# Substitutions in a minibinder against a Roseobacter Rap1a domain protein

An isoleucine flanked by two aspartates, a hydrophobic side chain between negative charges, marks the binding site on this target, a Rap1a immunity protein domain-containing protein from an unclassified Roseobacter. The binder is a helical miniprotein of 85 residues.

Target sequence: MRVFIAATICVISYWTPNLTLSDTVMNARTLLDACTRVDIDWVNFCNGFMQAAHDQAVGLGLICVPSGTTRLELVETFDVLASRLIALEPTLGEEAGMDVAIIVLSDAYPCN

Starting binder sequence: SERDRLREKYPEQFRQIREQAINGGKFGAEALASFTLKLLRANGVLTPGKSDDEITDLIYDLFAEDGIPDEIIDFAVDHVLENRN

In silico complex, binder last:
Amino acid sequence: MRVFIAATICVISYWTPNLTLSDTVMNARTLLDACTRVDIDWVNFCNGFMQAAHDQAVGLGLICVPSGTTRLELVETFDVLASRLIALEPTLGEEAGMDVAIIVLSDAYPCN
Amino acid sequence: SERDRLREKYPEQFRQIREQAINGGKFGAEALASFTLKLLRANGVLTPGKSDDEITDLIYDLFAEDGIPDEIIDFAVDHVLENRN
Repeated sequence: MRVFIAATICVISYWTPNLTLSDTVMNARTLLDACTRVDIDWVNFCNGFMQAAHDQAVGLGLICVPSGTTRLELVETFDVLASRLIALEPTLGEEAGMDVAIIVLSDAYPCN
Repeated sequence: SERDRLREKYPEQFRQIREQAINGGKFGAEALASFTLKLLRANGVLTPGKSDDEITDLIYDLFAEDGIPDEIIDFAVDHVLENRN
């Protein structure tokens, strides 16, 4: 019993690491800034990023996008809704950009 | 002119977008559409006082003489008009 209690405590301690955002992860504020710049490289980056967010969310069953929806519509949806969301809750700007993109797309393209 | 003003403000971007629009296929067409919308927003062009025809004419004027196929410019026009508000 004492050994199991000690092992459980150690596992709980290892299971609850500090889940801070790594400095190599693009946060939502930085992503939104990239998506709104008048800069061709950032335009292409943003289009690619939003393609990836869409494909992951579809694969996880989190979004239901109507047939014929373009990648550009997804980017515009993100730009509008993420701007609004971060203005209302600024701490979301520090969250992972991929997570916020999927949240926003889930709100815009619900499955039922 | 508003064309000259915008092209002089972003000379390297207009050179790059011309190359991508001509050579980039579907991704190049998307880049032109996204760039055009963001360009016009950032420069205060998309006001309620401008008609769709005025915006369309400006977009064609912006890319006049660049050799970009009309169907690619049309795609960018459609994108801007759908998102001008």

That isoleucine is the target's Ile40. In the starting complex, the binder's second and third helices lie against it and the nearby loop residue Val38. The third and fifth helices meet another patch of the target, formed by Arg71, Leu72 and Glu76.

All structures and outcomes here are predictions from a structural model, plausible but not checked by experiment. Each trial is compared with the reference, the best design up to that point, which at first is the starting binder.

Trial 1. Phe27→Glu, in the binder's third helix, leaves the prediction about where it was. The phenylalanine rests against target Arg71, whereas the glutamate hardly reaches it. Placing an acid near an arginine does not guarantee a salt bridge, and the ring's contact appears dispensable. The reference is unchanged.

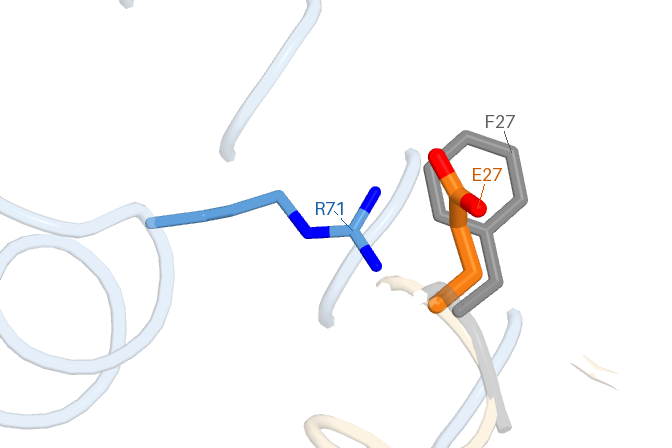
Phe27→Glu beside target Arg71, with the old side chain in gray, the new one in orange and target residues in blue. Here and below, any dashes link polar atoms that lie close in one sampled model; some don't hold up in repeat predictions, and the text doesn't count them.

Trial 2. Ile17→Ala, in the second helix, is disfavored by the calculation. The binder's isoleucine packs against target Ile40, which alanine only grazes. Binder Gln16 and Ala31 pick up contact with Ile40, but Gln13 loses its hydrogen bond to that residue's backbone, and Gln20 loses its bond to target Asn44. The larger side chain probably helps seat this helix, and it stays.

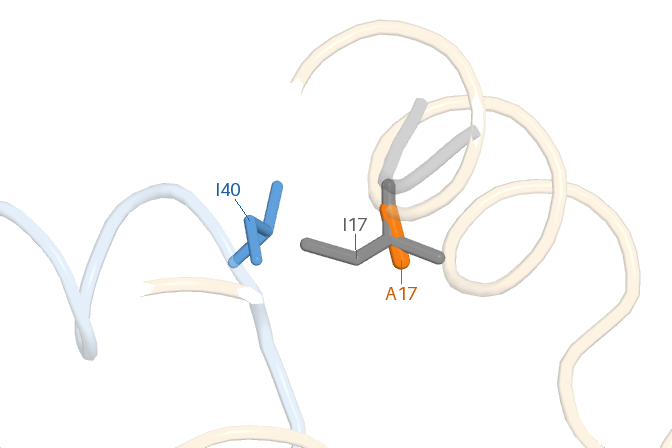
Ile17→Ala beside target Ile40.

Trial 3. Lys38→Arg + Glu82→Lys comes out ahead in the prediction. In the third helix, Lys38 touches only target Cys35 and hydrogen-bonds to its backbone. Arginine bonds to the backbones of target Ala34, Cys35 and Arg37, and lies against Val43 and the stretch from Cys35 to Val38. Elsewhere, binder Gln16 gains contact with target Ile40, while Gln13 loses its backbone bond there. Position 82, in the fifth helix, has no lasting target contact in either form. Arginine, whose broad guanidinium group suits a cluster of backbone carbonyls, is the likelier contributor, though the pair does not isolate it. Both substitutions enter the new reference.

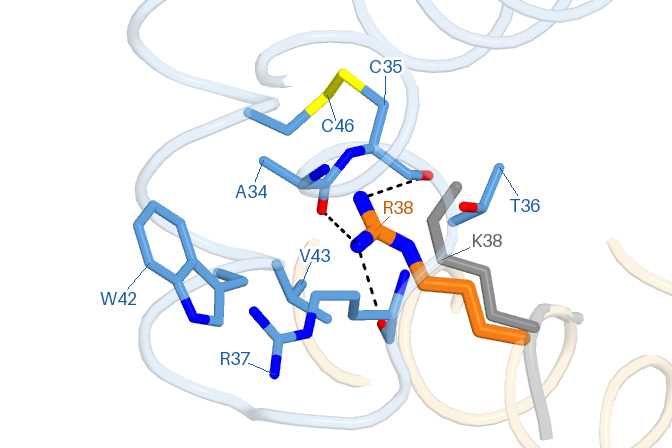
Lys38→Arg with target Ala34, Cys35, Thr36, Arg37, Trp42, Val43 and Cys46.

Trial 4. Glu30→Tyr + His79→Tyr is expected to give a much weaker binder. In the reference, Glu30 of the third helix forms a salt bridge with target Arg71 and touches Leu72, which His79 of the fifth helix also meets. The model cannot place the variant reliably, so its contacts are unknown. Lost charge or added bulk could be responsible, and neither substitution is kept.

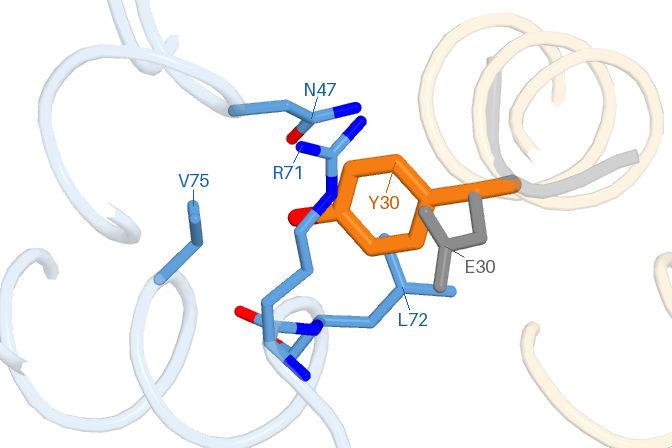
Glu30→Tyr, with the variant laid onto the earlier design's pose, near target Asn47, Arg71, Leu72 and Val75.

Trial 5. Tyr10→Trp, in a binder loop, makes no clear difference to the calculation. Either ring sits against target Val38. Binder Gln13 regains its bond to the backbone of target Ile40 and touches Asp39, with no net benefit. Tyrosine seems to offer enough surface for the small valine already, and it remains.

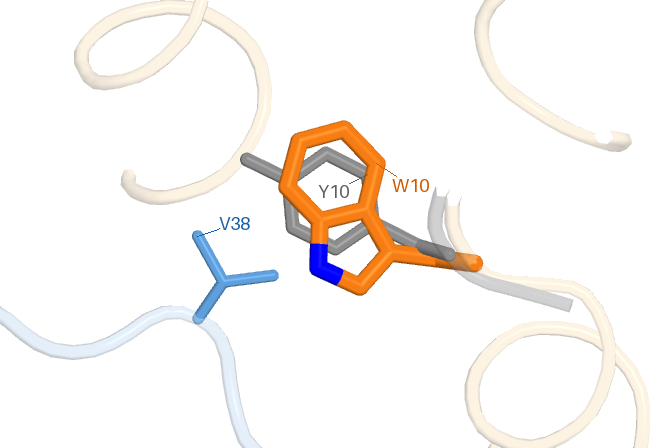
Tyr10→Trp beside target Val38.

Trial 6. Arg38→Tyr makes the design less likely to bind, by the model. Tyrosine preserves much of the packing and the bond to the backbone of target Cys35, and adds a hydrogen bond to target Asp79. However, it gives up the backbone bonds to target Ala34 and Arg37 and the contact with Val38, while contacts around Ile40 rearrange. A hydroxyl apparently cannot replace the spread of hydrogen-bond donors on arginine, which is retained.

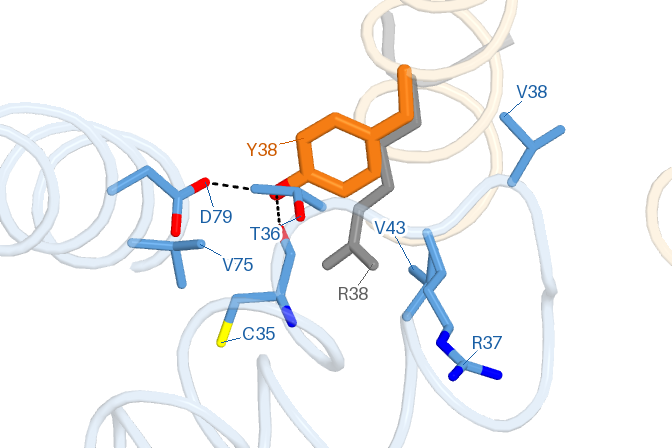
Arg38→Tyr with target Cys35, Thr36, Arg37, Val38, Val43, Val75 and Asp79.

Trial 7. Leu39→Phe, in the third helix, is expected to hurt. Both side chains contact target Val38, and the variant even gains a bond from binder Gln13 to the target's Ile40 backbone and a contact from binder Leu37 to target Glu76. The contacts do not explain the result, though the rigid ring may fit less comfortably. Leucine stays.

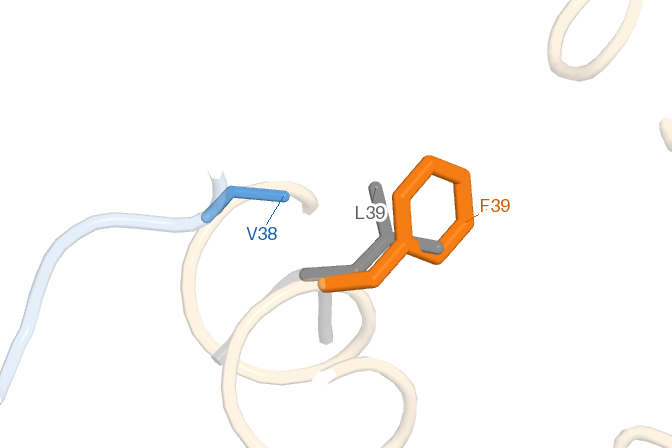
Leu39→Phe beside target Val38.

Trial 8. With Phe27→Trp, the design comes out behind in the prediction. Tryptophan leans on target Arg71 as phenylalanine does, so the contacts show no obvious cause. Since the smaller glutamate is tolerated here, the indole may simply be too bulky. The reference keeps Phe27.

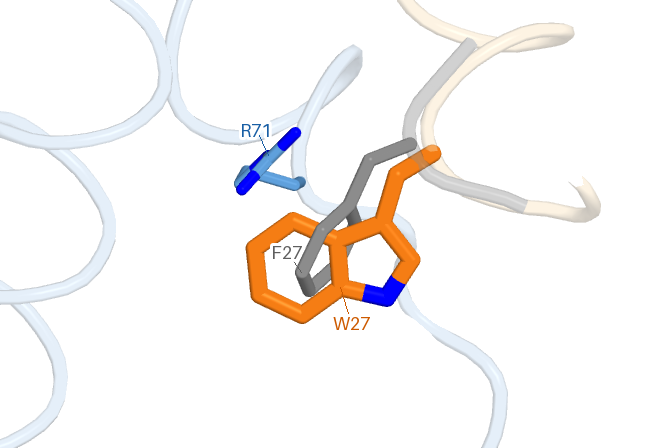
Phe27→Trp beside target Arg71.

Trial 9. Ser34→Thr, in the third helix, is strongly disfavored by the calculation. Threonine keeps serine's hydrogen bond to target Asn47 and adds contact with target Val43, while binder Leu37 reaches target Glu76. None of this accounts for so large a drop. One possibility is that a β-branched side chain crowds the interface or strains the helix. Serine is kept.

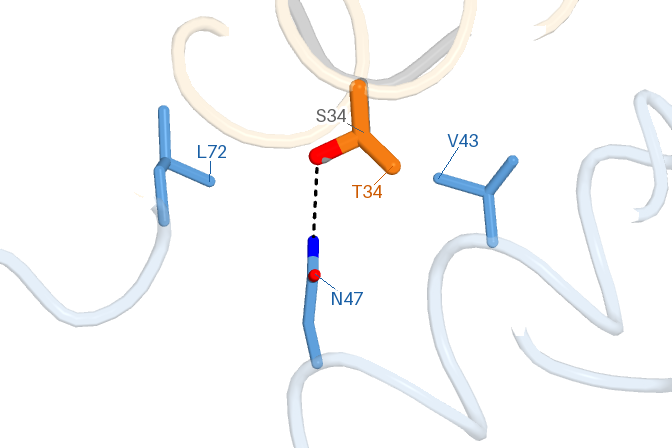
Ser34→Thr with target Val43, Asn47 and Leu72.

Trial 10. Phe27→Leu + Phe35→Val, both in the third helix, is expected to yield a weaker binder. Leu27 scarcely meets target Arg71. Phe35 spans target Val38 and Ile40, whereas valine touches Ile40 and Val43, and binder Gln20 also comes against Ile40. Losing the ring's cover over Val38 is a plausible cost, but the two effects cannot be separated. Neither substitution goes forward.

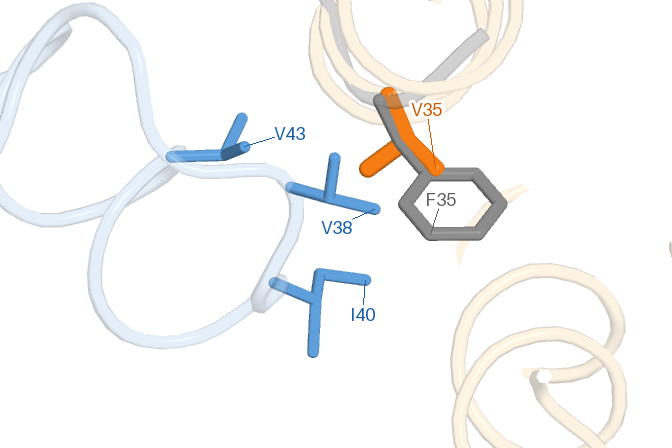
Phe35→Val with target Val38, Ile40 and Val43.

Trial 11. Arg41→Lys, in the third helix, comes out level with the reference in the prediction. Lysine maintains the salt bridge to target Glu76, which binder His79 now also touches. A positive charge seems sufficient here, whichever group carries it. The reference retains arginine.

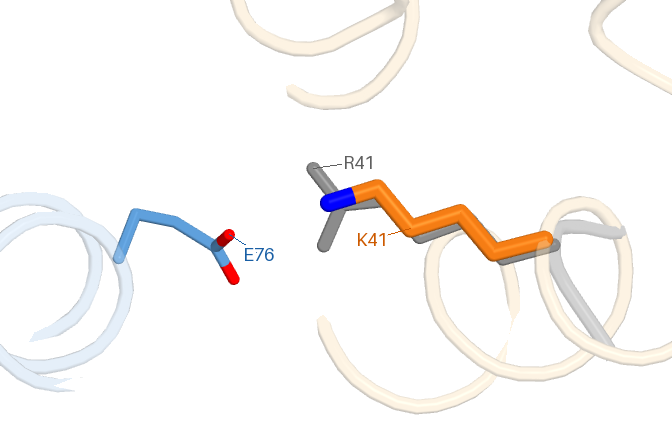
Arg41→Lys beside target Glu76.

Trial 12. The calculation disfavors Glu30→Phe. The ring still lies against target Arg71 and Leu72, but it cannot form the salt bridge to Arg71. This suggests that packing alone does not make up for the charge pair, and glutamate stays.

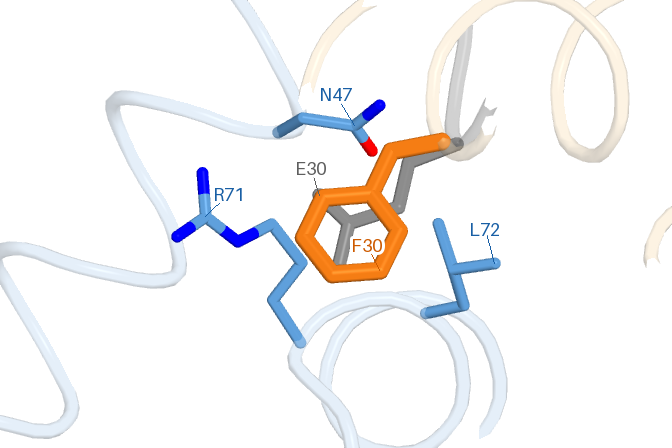
Glu30→Phe with target Asn47, Arg71 and Leu72.

Trial 13. Ser34→Tyr + Phe75→Ile leaves the design far less likely to bind, by the model. In the reference, Ser34 bonds to target Asn47, and Phe75 of the fifth helix rests on target Leu72. No dependable arrangement emerges for the variant. Crowding at position 34 would agree with the threonine result, although removing the ring at 75 may also matter. Both are discarded.

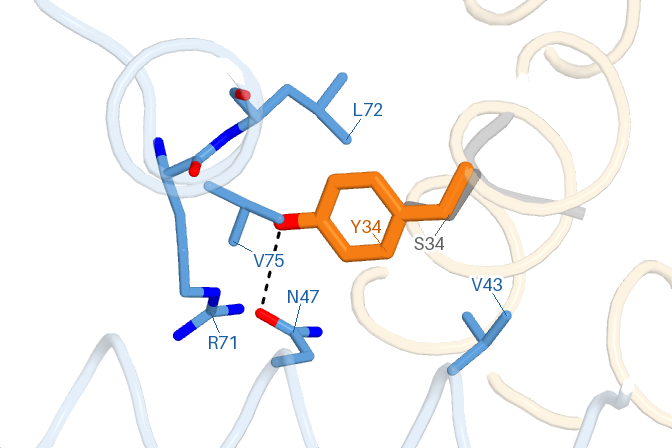
Ser34→Tyr with target Val43, Asn47, Arg71, Leu72 and Val75.

Trial 14. Gln16→Tyr + Glu30→Leu falls far behind in the prediction. Gln16, in the second helix, touches target Ile40 in the reference, and Glu30 pairs with target Arg71. The variant's placement is too uncertain to read contacts from. Leucine cannot supply a salt bridge, but tyrosine's share of the loss is unknown. The reference stands.

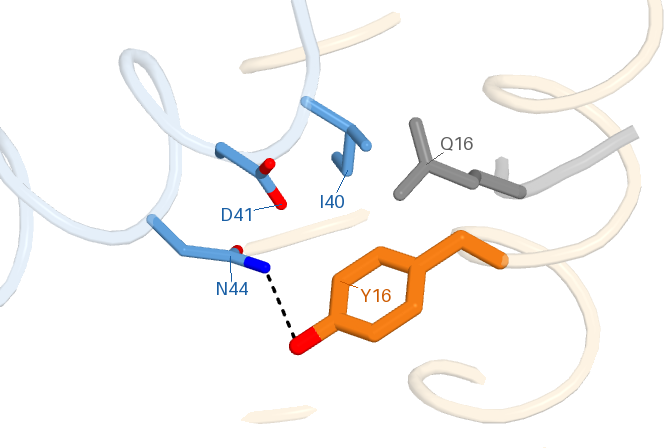
Gln16→Tyr with target Ile40, Asp41 and Asn44.

Trial 15. Phe27→Glu, now in the design carrying Arg38 and Lys82, is again neutral in the calculation. As before, the ring's contact with target Arg71 gives way to a glancing one, so the tolerance holds in both backgrounds. The substitution is not adopted.

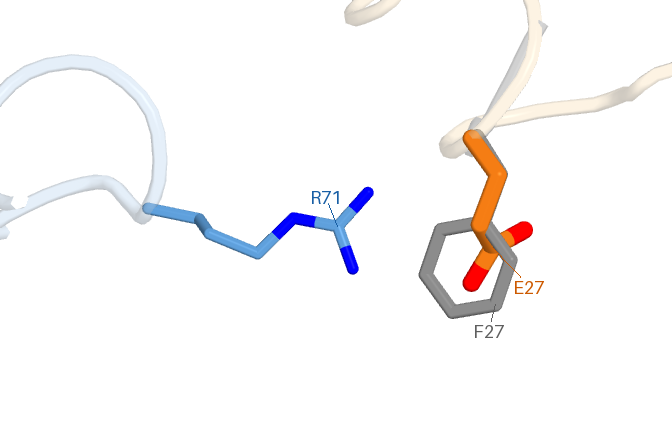
Phe27→Glu beside target Arg71.

Trial 16. Glu30→Asp is expected neither to help nor to hurt. The shorter acid no longer packs along target Arg71, yet it keeps the salt bridge and the contact with Leu72. Set beside the phenylalanine result, this implies that charge matters more than length here. Glutamate remains in the reference.

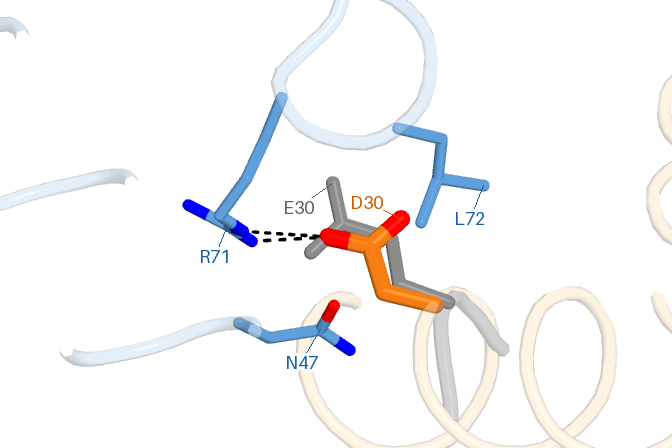
Glu30→Asp with target Asn47, Arg71 and Leu72.

Trial 17. Gln13→Leu + Gln20→Arg, both in the second helix, is expected to hurt. Leucine extends position 13's contact from target Ile40 to Val38 and Asp39. Arg20 touches Ile40 but lacks glutamine's hydrogen bond to target Asn44. Binder Gln16 leaves Ile40, and Ser34 meets target Val43. The extra packing may not repay the lost polar bond, though neither substitution can be blamed alone. Both glutamines stay.

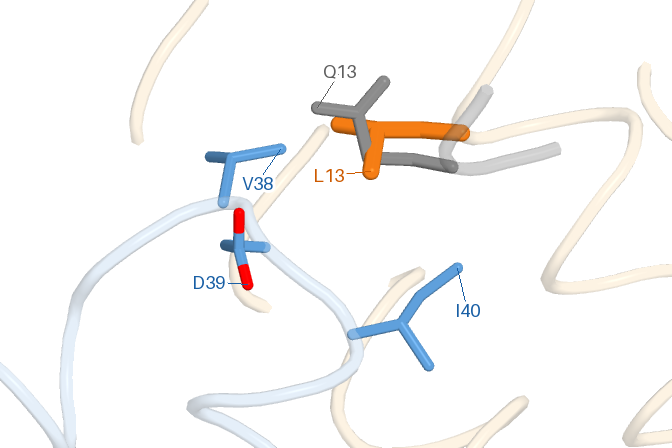
Gln13→Leu with target Val38, Asp39 and Ile40.

Trial 18. With Phe35→Arg, the design is expected to be a much weaker binder. Like valine, arginine touches target Ile40 and Val43 but loses Val38. Binder Gln13, Gln16 and Ile17 all lose their packing against Ile40, while Gln20 gains it and Gln13 shifts to Val38. A charge in this hydrophobic patch probably unsettles the neighboring helix. Phenylalanine is retained.

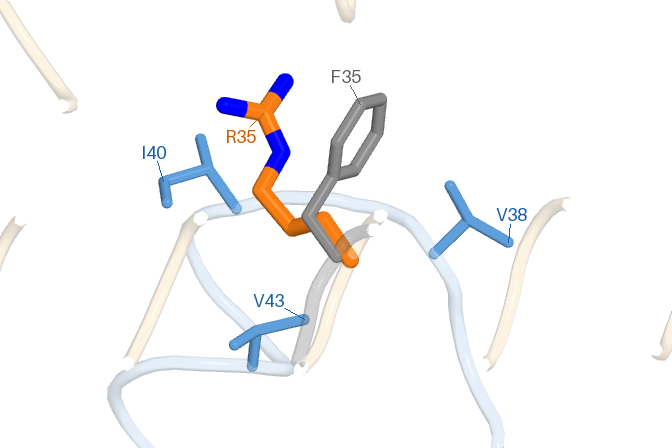
Phe35→Arg with target Val38, Ile40 and Val43.

Trial 19. Gln16→Lys is favored by the calculation. Lysine keeps the contact with target Ile40 and adds a salt bridge to target Asp41. Its hydrocarbon stem and charged tip plausibly suit a hydrophobic residue with an acidic neighbor. Binder Gln13 trades its packing on Ile40 for a backbone hydrogen bond there and contact with target Asp39, while Gln20 gains contact with Ile40 and Phe35 loses it. This variant becomes the reference.

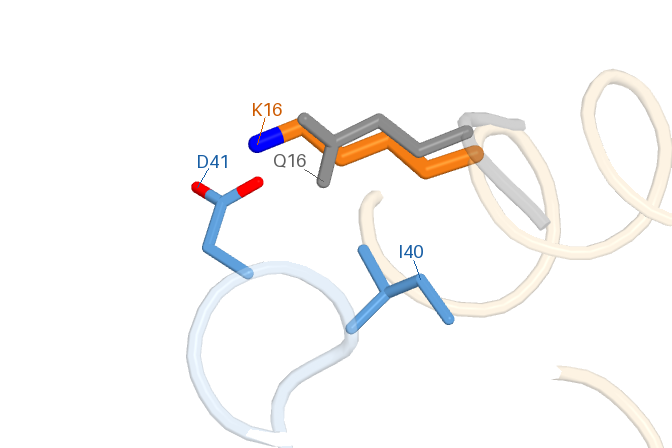
Gln16→Lys with target Ile40 and Asp41.

The best design overall carries Gln16→Lys + Lys38→Arg + Glu82→Lys. It comes out far ahead of the starting binder in the prediction, and its interface is modelled with confidence.

Final binder sequence: SERDRLREKYPEQFRKIREQAINGGKFGAEALASFTLRLLRANGVLTPGKSDDEITDLIYDLFAEDGIPDEIIDFAVDHVLKNRN

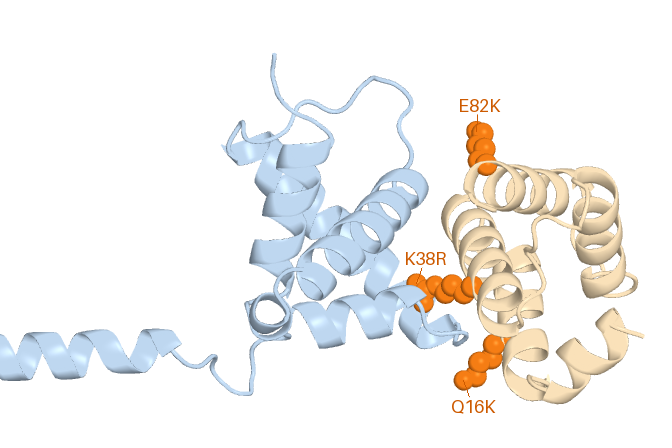
The whole final complex, with the target in pale blue, the binder in pale orange and the side chains that differ from the start as orange spheres.

Against this target, the predictions favor a binder that covers the target's Val38 and Ile40 with well-fitted hydrophobic side chains: isoleucine at 17, phenylalanine at 35 and leucine at 39, with tyrosine or tryptophan at 10. They favor arginine at 38, where it can hydrogen-bond to the target backbone between Ala34 and Arg37, and a small serine at 34. Around these, they favor complementary charges: lysine at 16 for target Asp41, either acid at 30 for target Arg71, and arginine or lysine at 41 for target Glu76. The binder's glutamines at 13 and 20 supply hydrogen bonds, and its Phe75 and His79 cover target Leu72, though these are tested only in pairs.

The predictions argue against enlarging binder positions 34 and 39, placing tryptophan at 27, trimming 17 to alanine, removing the acid at 30, or putting a charge such as arginine at 35. Added contact alone is a poor guide here, and the favored designs add polar bonds while keeping the target's Val38 and Ile40 covered.